# A minibinder against a halobacterial cytoplasmic protein

The target is a cytoplasmic protein from Halobacteria, or possibly one domain of it.

Target sequence: MPSDFQKQLEEVERLVRNDRDEVGKRVGVPFIVFTYDPADEIEVDKEVRNLIGKLEYNNQNVAGIDMRDLVFTILEDRGILDRVADLERRDRDQLLDGLKSSLLDGGEMGKLASAIAERAEKADTVIVYRMGVLYPFASASTLMGQLETNTPDDTPIVFCYPAKVDDKSLRFLGESEGTYYRARVIGHE

Starting binder sequence: SKKNMRELRKIQRKIKRAKNLSEAEDVLDEFQSLMVVMLQESKDKKKLKDYQEHYMKANLILLDIFLAKRQGETYNKEIMEKAAELIAS

Folding the sequences together gives this model.
């Protein structure tokens, strides 16, 4: 049956608007993972943008981050070397490894986490959406781990992730992130 | 499933009718959603890898669309053909 993600987004709104201390109290990290059925992606994208508008109407400075735009922009900055159309299948695997390295590798924080952390410094709430683009370039759990130590402890970050919650892990495209970790999870099981 | 195959055929018709990169982008979004639905319903591990591959290839074509649009293109024959070929497979 379709998930009623509207009620789940109302809970996200409550936490980031009215009950902000509740989010990080037990684990010290103000991360919310809103999970939804990937089949609802188009409708969820619309409703997430509506939520951003509601929060802004209520005088929050919201960093709404379309992950597809962010990932592709980072890859464009490096992208002349990464043109896929002219490469053989073997070179594709090397390209994918290079893209993953560009987004997440690099010691403490990769470029993706750094870009999000910069916006978090200037925001009351961060909402990251359209995260399906990360497959297979980047691990969502790795990204969250990089952000954990490098974002303000009073700025909620909402990760809108197309996943099934399965016994303390996030499952997307048949793959699990190693642990359901340090975040308040709202959504699709 | 019969529902999923009907949806796939609709998407295949849409990509053939797409007139520009923005329309192709919308169709690829629909295609990716269907790949996830089919993957979630499948118990065949060989098919799981196939659906994962199609999802990833769609992301790479979406990147091609992003780059082409940043250079001012509204249509690109090679990219449109890649999208149609992926969705037909």
């Amino acid at each position: 049956m379709p998930s009623d993600f509207q009620k789940q987004l109302e809970e996200v709104e409550r936490l980031v608007r009215n009950d902000r201390d509740e989010v990080g109290k037990r684990v010290g990290v103000p991360f919310i993972v809103f999970t939804y059925d990937p089949a609802d992606e188009i409708e969820v994208d619309k409703e997430v943008r509506n939520l951003i508008g509601k929060l802004e109407y209520n005088n929050q400075n919201v960093a709404g981050i379309d992950m597809r735009d962010l990932v592709f922009t980072i890859l464009e900055d490096r992208g002349i070397l990464d043109r896929v159309a002219d490469l053989e299948r073997r070179d594709r695997d090397q390209l994918l490894d290079g893209l993953k390295s560009s987004l997440l590798d690099g010691g403490e924080m990769g470029k993706l986490a750094s870009a999000i952390a910069e916006r978090a410094e200037k925001a009351d709430t961060v909402i990251v959406y359209r995260m399906g683009v990360l497959y297979p370039f980047a691990s969502a759990s790795t990204l969250m781990g990089q952000l954990e130590t490098n974002t303000p402890d009073d700025t909620p970050i909402v990760f809108c992730y197309p996943a099934k919650v399965d016994d303390k892990s996030l499952r997307f495209l048949g793959e699990s992130e190693g642990t359901y970790y340090r975040a308040r999870v709202i959504g699709h099981e | 499933s019969k529902k999923n195959m009907r949806e796939l055929r609709k998407i295949q018709r849409k990509i053939k009718r797409a007139k520009n990169l923005s329309e192709a982008e919308d169709v690829l979004d629909e295609f990716q959603s269907l790949m996830v639905v089919m993957l979630q319903e499948s118990k065949d591990k060989k098919k799981l890898k196939d659906y994962q591959e199609h999802y990833m290839k769609a992301n790479l074509i979406l990147l091609d669309i992003f780059l082409a649009k940043r250079q001012g293109e509204t249509y690109n024959k090679e990219i449109m053909e890649k999208a149609a070929e992926l969705i037909a497979s």

Nothing here has been measured: structures and effects on binding alike are computed predictions.

## The central helix faces and a flanking salt bridge

The first design makes the change Gln32Tyr in binder helix 2, where the glutamine only grazes target Arg68. Predicted affinity falls sharply. The tyrosine lies against target Gly132 and hydrogen-bonds to the backbone of Gly132 and Val133. These contacts look favorable and do not explain the loss, though the large ring may be costly to fit so near the target's main chain.

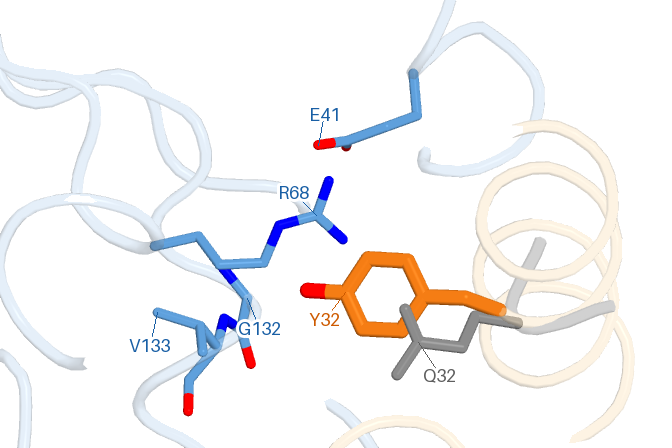
Gln32Tyr, with the old side chain in gray, the new one in orange, and target Glu41, Arg68, Gly132 and Val133 in blue. Only one of the repeated predictions is pictured each time, with dashes for its possible hydrogen bonds; the text goes by what most predictions agree on, which may be fewer bonds.

In binder helix 3, Glu53Asp shortens an acidic side chain that forms a salt bridge with target Arg92. Predicted affinity is about the same, and the starting binder remains the best design so far. Aspartate makes the same bridge, which suggests that the flexible arginine can meet a carboxylate at either distance.

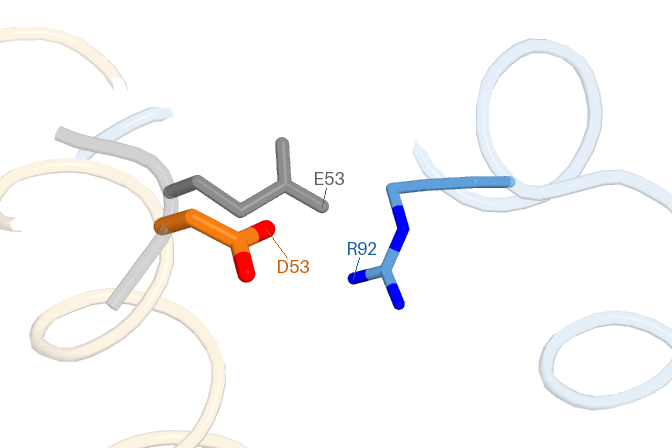
Glu53Asp beside target Arg92.

## Around target Phe72 and Pro38

Leu63Val and Leu67Lys come together in helix 3, where Leu63 rests on target Phe72 and Leu67 on target Glu76. This design underperforms in silico and is set aside. Val63 still touches Phe72, both new residues reach target Leu81, and Lys67 pairs with target Asp82. Elsewhere, binder Asp29 gains a salt bridge to target Arg130, but binder Arg70 loses its bridge to Glu76 and binder Met56 leaves target Arg92. Those losses may outweigh the gains, or valine may suit the helix poorly; neither change can be blamed alone.

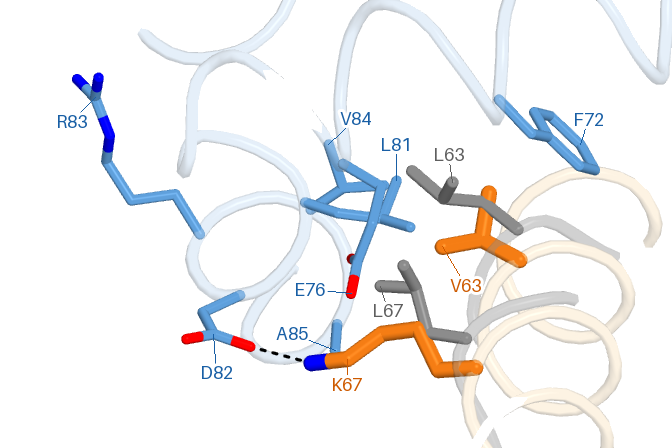
Leu63Val and Leu67Lys, with target residues including Phe72, Glu76, Leu81 and Asp82.

The next design combines Gln40Leu in helix 2 with Leu62Ile in helix 3. Gln40 brushes target Asp37 and Pro38, while Leu62 lies against target Arg68 and Phe72. The pair is predicted to bind far worse, and neither change is kept. Leu40 settles against Pro38 and Ile62 retains the leucine's partners, so the contacts offer no clear cause. Isoleucine's branch near the backbone could strain the helix, or leucine could be a poor substitute for the polar glutamine.

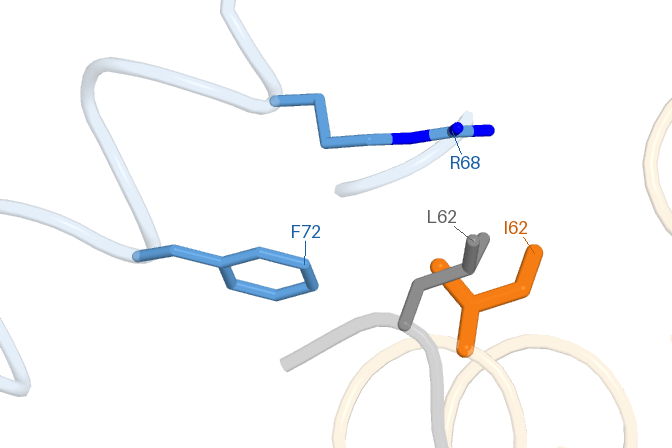
Leu62Ile beside target Arg68 and Phe72.

## The target segment from Gly132 to Phe137

Asn59Leu replaces a helix 3 residue that touches target Val133 and hydrogen-bonds to the backbone of target Tyr135. Predicted affinity holds roughly level, so asparagine stays. Leucine cannot make that bond, but it nestles among target Phe72, Val133 and Phe137, while binder Met56 loses contact with target Arg92. Added nonpolar contact plausibly offsets what is lost.

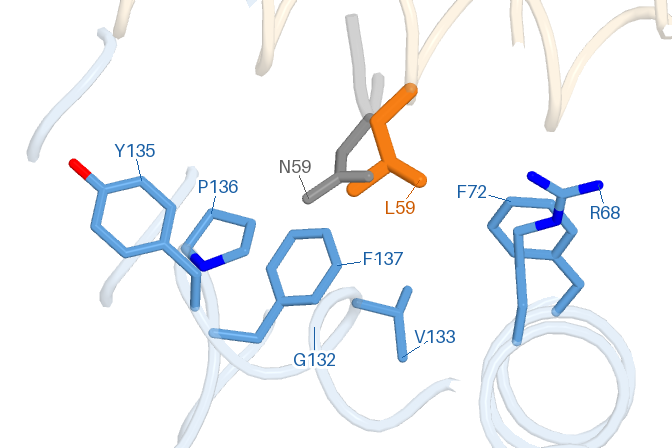
Asn59Leu, with target residues including Phe72, Val133, Tyr135 and Phe137.

Another design pairs Asn59Leu with Tyr55Leu, a turn away on the same helix. Tyr55 fits among target Gly132, Tyr135, Phe172 and Leu173 and hydrogen-bonds to the Gly132 backbone. Predicted affinity is lower than for the best design so far, and both changes are dropped. Leu55 reaches only Tyr135, and Leu59 touches target Phe72 and Val133. Binder Gln52 loses its bond to the Leu173 backbone, although binder Asp29 gains a bridge to target Arg130. Since Asn59Leu alone is neutral, the likely cause is removal of the tyrosine, whose ring spans separate stretches of the target.

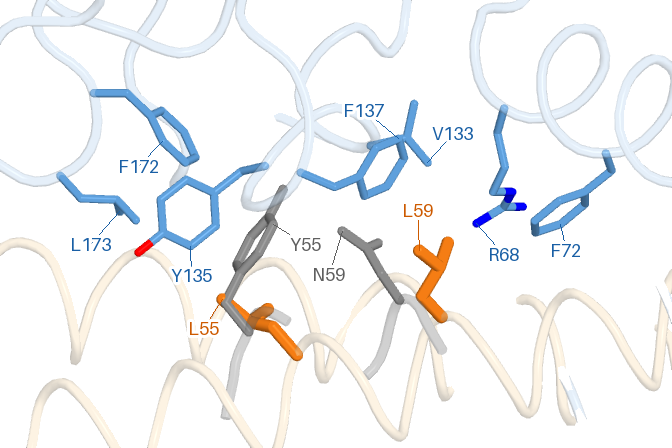
Tyr55Leu and Asn59Leu, with target residues including Phe72, Val133, Tyr135, Phe172 and Leu173.

## Polar positions at the rim and center

On helix 2, Glu30Leu removes a charge from a position in slight contact with target Ile42. The design performs about equally in silico and is not carried forward. Leucine leans more fully on Ile42, but this small hydrophobic contact apparently adds little.

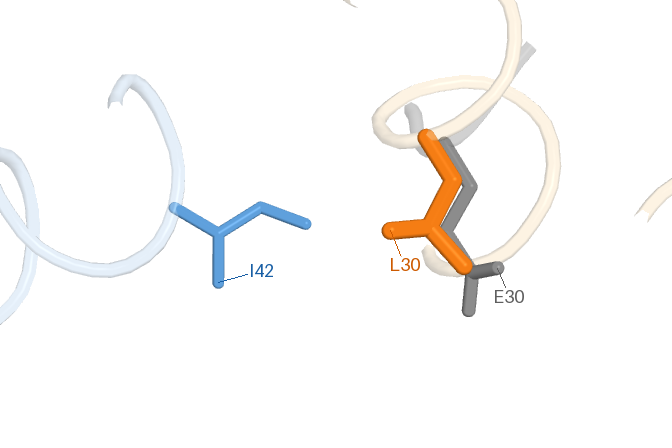
Glu30Leu next to target Ile42.

Asp50Lys and Asn59Gln are combined in helix 3. Asp50 has no lasting partner on the target, whereas Asn59 meets target Val133 and the Tyr135 backbone. Predicted affinity is essentially unchanged, leaving the starting sequence in place. Lys50 also stays clear of the target, and Gln59 touches target Phe72 and Val133 without the backbone bond. As with leucine at 59, that bond appears to be replaceable.

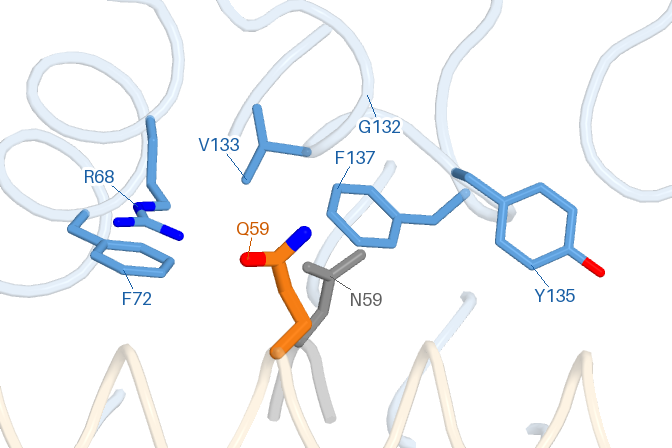
Asn59Gln, with target residues including Phe72, Gly132, Val133 and Tyr135.

## Helix 2 beside target Leu173

Leu39Ala trims a binder side chain that lies against target Leu173. Predicted affinity rises, and this becomes the best design so far, with Ala39 carried into the designs that follow. Alanine still touches Leu173, so no new contact explains the gain. Leucine may crowd this spot, whereas a methyl group could let the surfaces settle together while also favoring the helix.

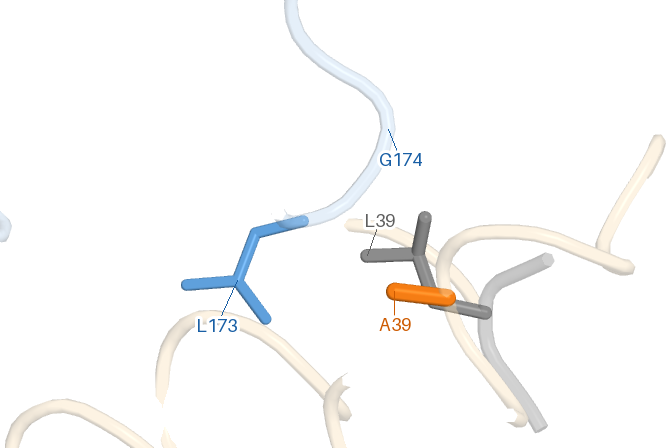
Leu39Ala beside target Leu173 and Gly174.

Next door, Gln40Gly removes a binder side chain that now rests on target Pro38. The design is predicted to bind about as well as Leu39Ala alone, and glutamine is retained. Glycine makes no persistent contact, but binder Leu60 finds target Phe137, and binder Lys57 is no longer near the like charge of target Arg92. Either these shifts compensate, or the glutamine contributes little in this setting.

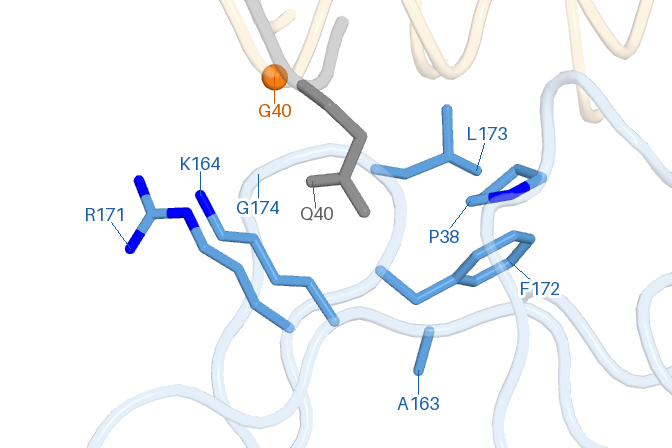
Gln40Gly, with target residues including Pro38, Arg171, Phe172 and Gly174.

## Helix 3 against target Arg68 and Tyr135

Leu62Glu puts a negative charge where the binder's leucine contacts target Arg68 and Phe72. Predicted affinity falls, so leucine stays. The glutamate does form a salt bridge with Arg68 and still touches Phe72, but the bridge probably fails to repay the cost of stripping water from a carboxylate beside an aromatic ring. Arg68 also has acidic partners from the outset in binder Glu25 and Asp29.

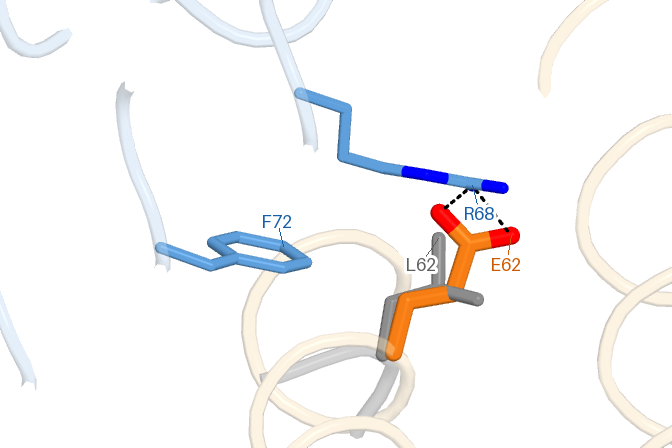
Leu62Glu with target Arg68 and Phe72.

Gln52Trp replaces a binder residue that lies against target Tyr135 and Glu175, hydrogen-bonding to Glu175 and to the backbone of target Leu173. The design underperforms by a wide margin in silico and is discarded. Tryptophan keeps only the Tyr135 contact, and the disruption spreads: binder Val36 leaves target Phe172, binder Ala39 leaves Leu173, and binder Glu53 loses its bridge to target Arg92. The bulky indole seems both to forfeit the amide's bonds and to wedge the surfaces apart.

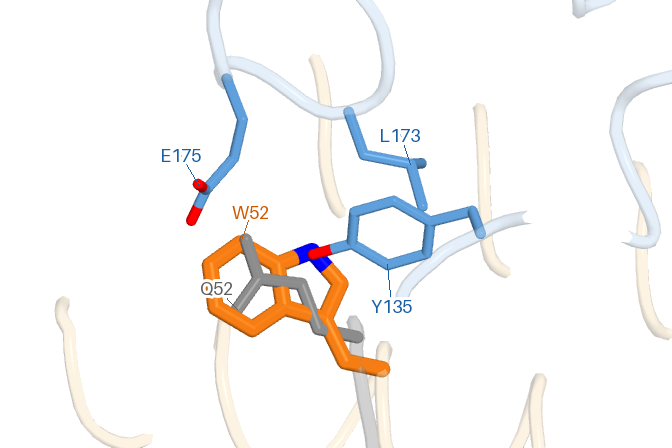
Gln52Trp among target Tyr135, Leu173 and Glu175.

## Between target Pro38 and Phe172

Val36Asn introduces an amide on helix 2, where valine touches target Pro38, Phe172 and Leu173. Predicted affinity is higher, and Asn36 joins Ala39 in the best design so far. Asparagine preserves the valine's contacts and adds hydrogen bonds to the backbone of target Pro162 and Leu173. Binder Ser33 and Gln40 gain hydrogen bonds with target Glu41 and Arg171, respectively, and binder Met56 reaches target Tyr135. In exchange, binder Tyr55 loses its bond to target Gly132 and binder Leu60 leaves target Glu88. The likely advantage is that a compact amide satisfies main-chain groups that valine can only cover.

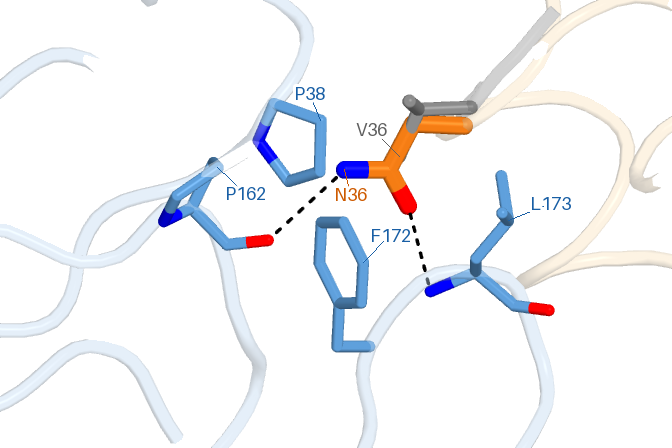
Val36Asn among target Pro38, Pro162, Phe172 and Leu173.

## The target surface from Phe72 to Glu88

Asp64Gln neutralizes a helix 3 residue that has no regular contact with the target. There is no appreciable shift in predicted affinity, and the best design so far stands. Glutamine just skims target Val84, Ala85 and Glu88, apparently too lightly to matter.

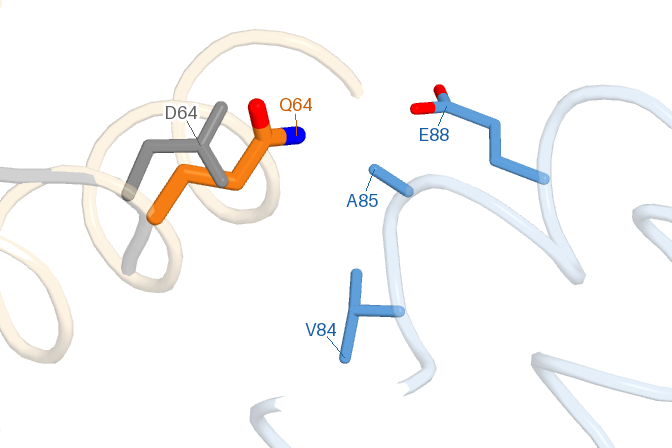
Asp64Gln near target Val84, Ala85 and Glu88.

Asp64Gln is then paired with Leu63Met, at a position where the binder's leucine touches target Phe72 and Leu81. This design outperforms the best design so far in silico, and both changes are kept. Methionine holds those contacts and extends to target Leu75, Leu99 and Phe137, while Gln64 rests on target Ala85. Binder Leu60 gains contact with target Val84 and Glu88, and binder Asp29 bridges to target Arg130. Because Asp64Gln alone is neutral, the gain probably comes from the flexible methionine reaching deeper into a hydrophobic pocket, though the two changes may cooperate.

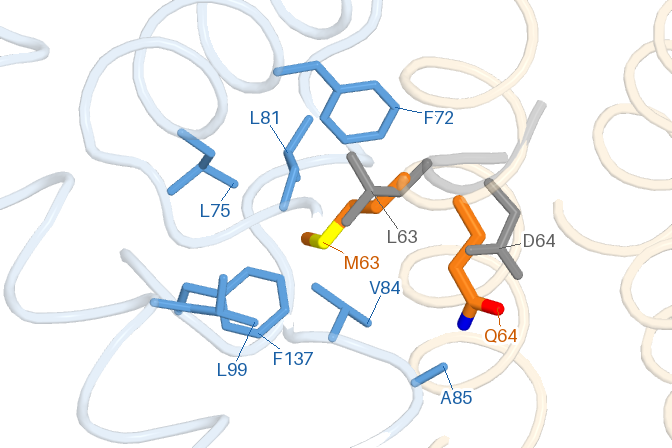
Leu63Met and Asp64Gln, with target Phe72, Leu75, Leu81, Val84, Ala85, Leu99 and Phe137.

## The whole interface

The best design overall carries Val36Asn, Leu39Ala, Leu63Met and Asp64Gln. Its predicted affinity is far higher than that of the starting binder, and its interface is modelled with confidence.

Final binder sequence: SKKNMRELRKIQRKIKRAKNLSEAEDVLDEFQSLMNVMAQESKDKKKLKDYQEHYMKANLILMQIFLAKRQGETYNKEIMEKAAELIAS

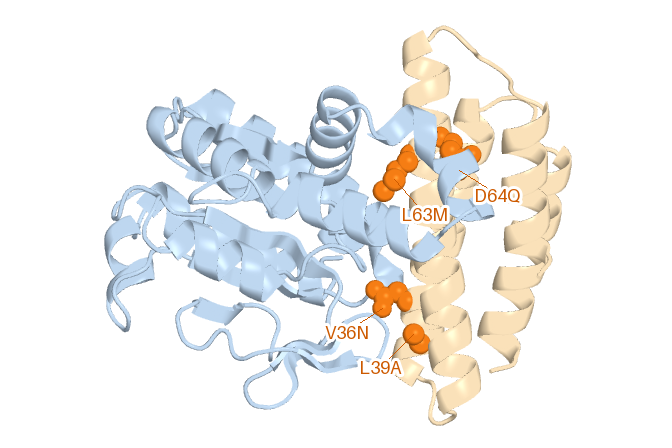
The final complex, with the target in pale blue, the binder in pale orange, and side chains that differ from the start as orange spheres.

Around target Phe172 and Leu173, the predictions favor a close fit with well-placed polar groups. The binder does best with a compact amide at 36 to bond with the target backbone, a small side chain at 39, a hydrogen-bonding glutamine at 52 and a broad aromatic ring at 55. Around target Phe72, they favor nonpolar binder residues: leucine at 62 and a long, flexible methionine at 63, tested only alongside Gln64.

Binder Phe66 extends that nonpolar patch, and salt bridges flank it, from binder Glu25 and Asp29 to target Arg68 and from binder Arg70 to target Glu76, although these positions are never varied. Either acid serves at binder position 53, opposite target Arg92, and positions 30, 50, 59 and 64 appear tolerant of the substitutions tried.

The predictions argue against bulky aromatics at binder positions 32 and 52, shrinking Tyr55 to leucine, and a carboxylate at 62. They also disfavor Gln40Leu combined with Leu62Ile, and Leu63Val combined with Leu67Lys. On this target, a new hydrogen bond or salt bridge seems to raise predicted affinity only when the side chain also suits the space around it.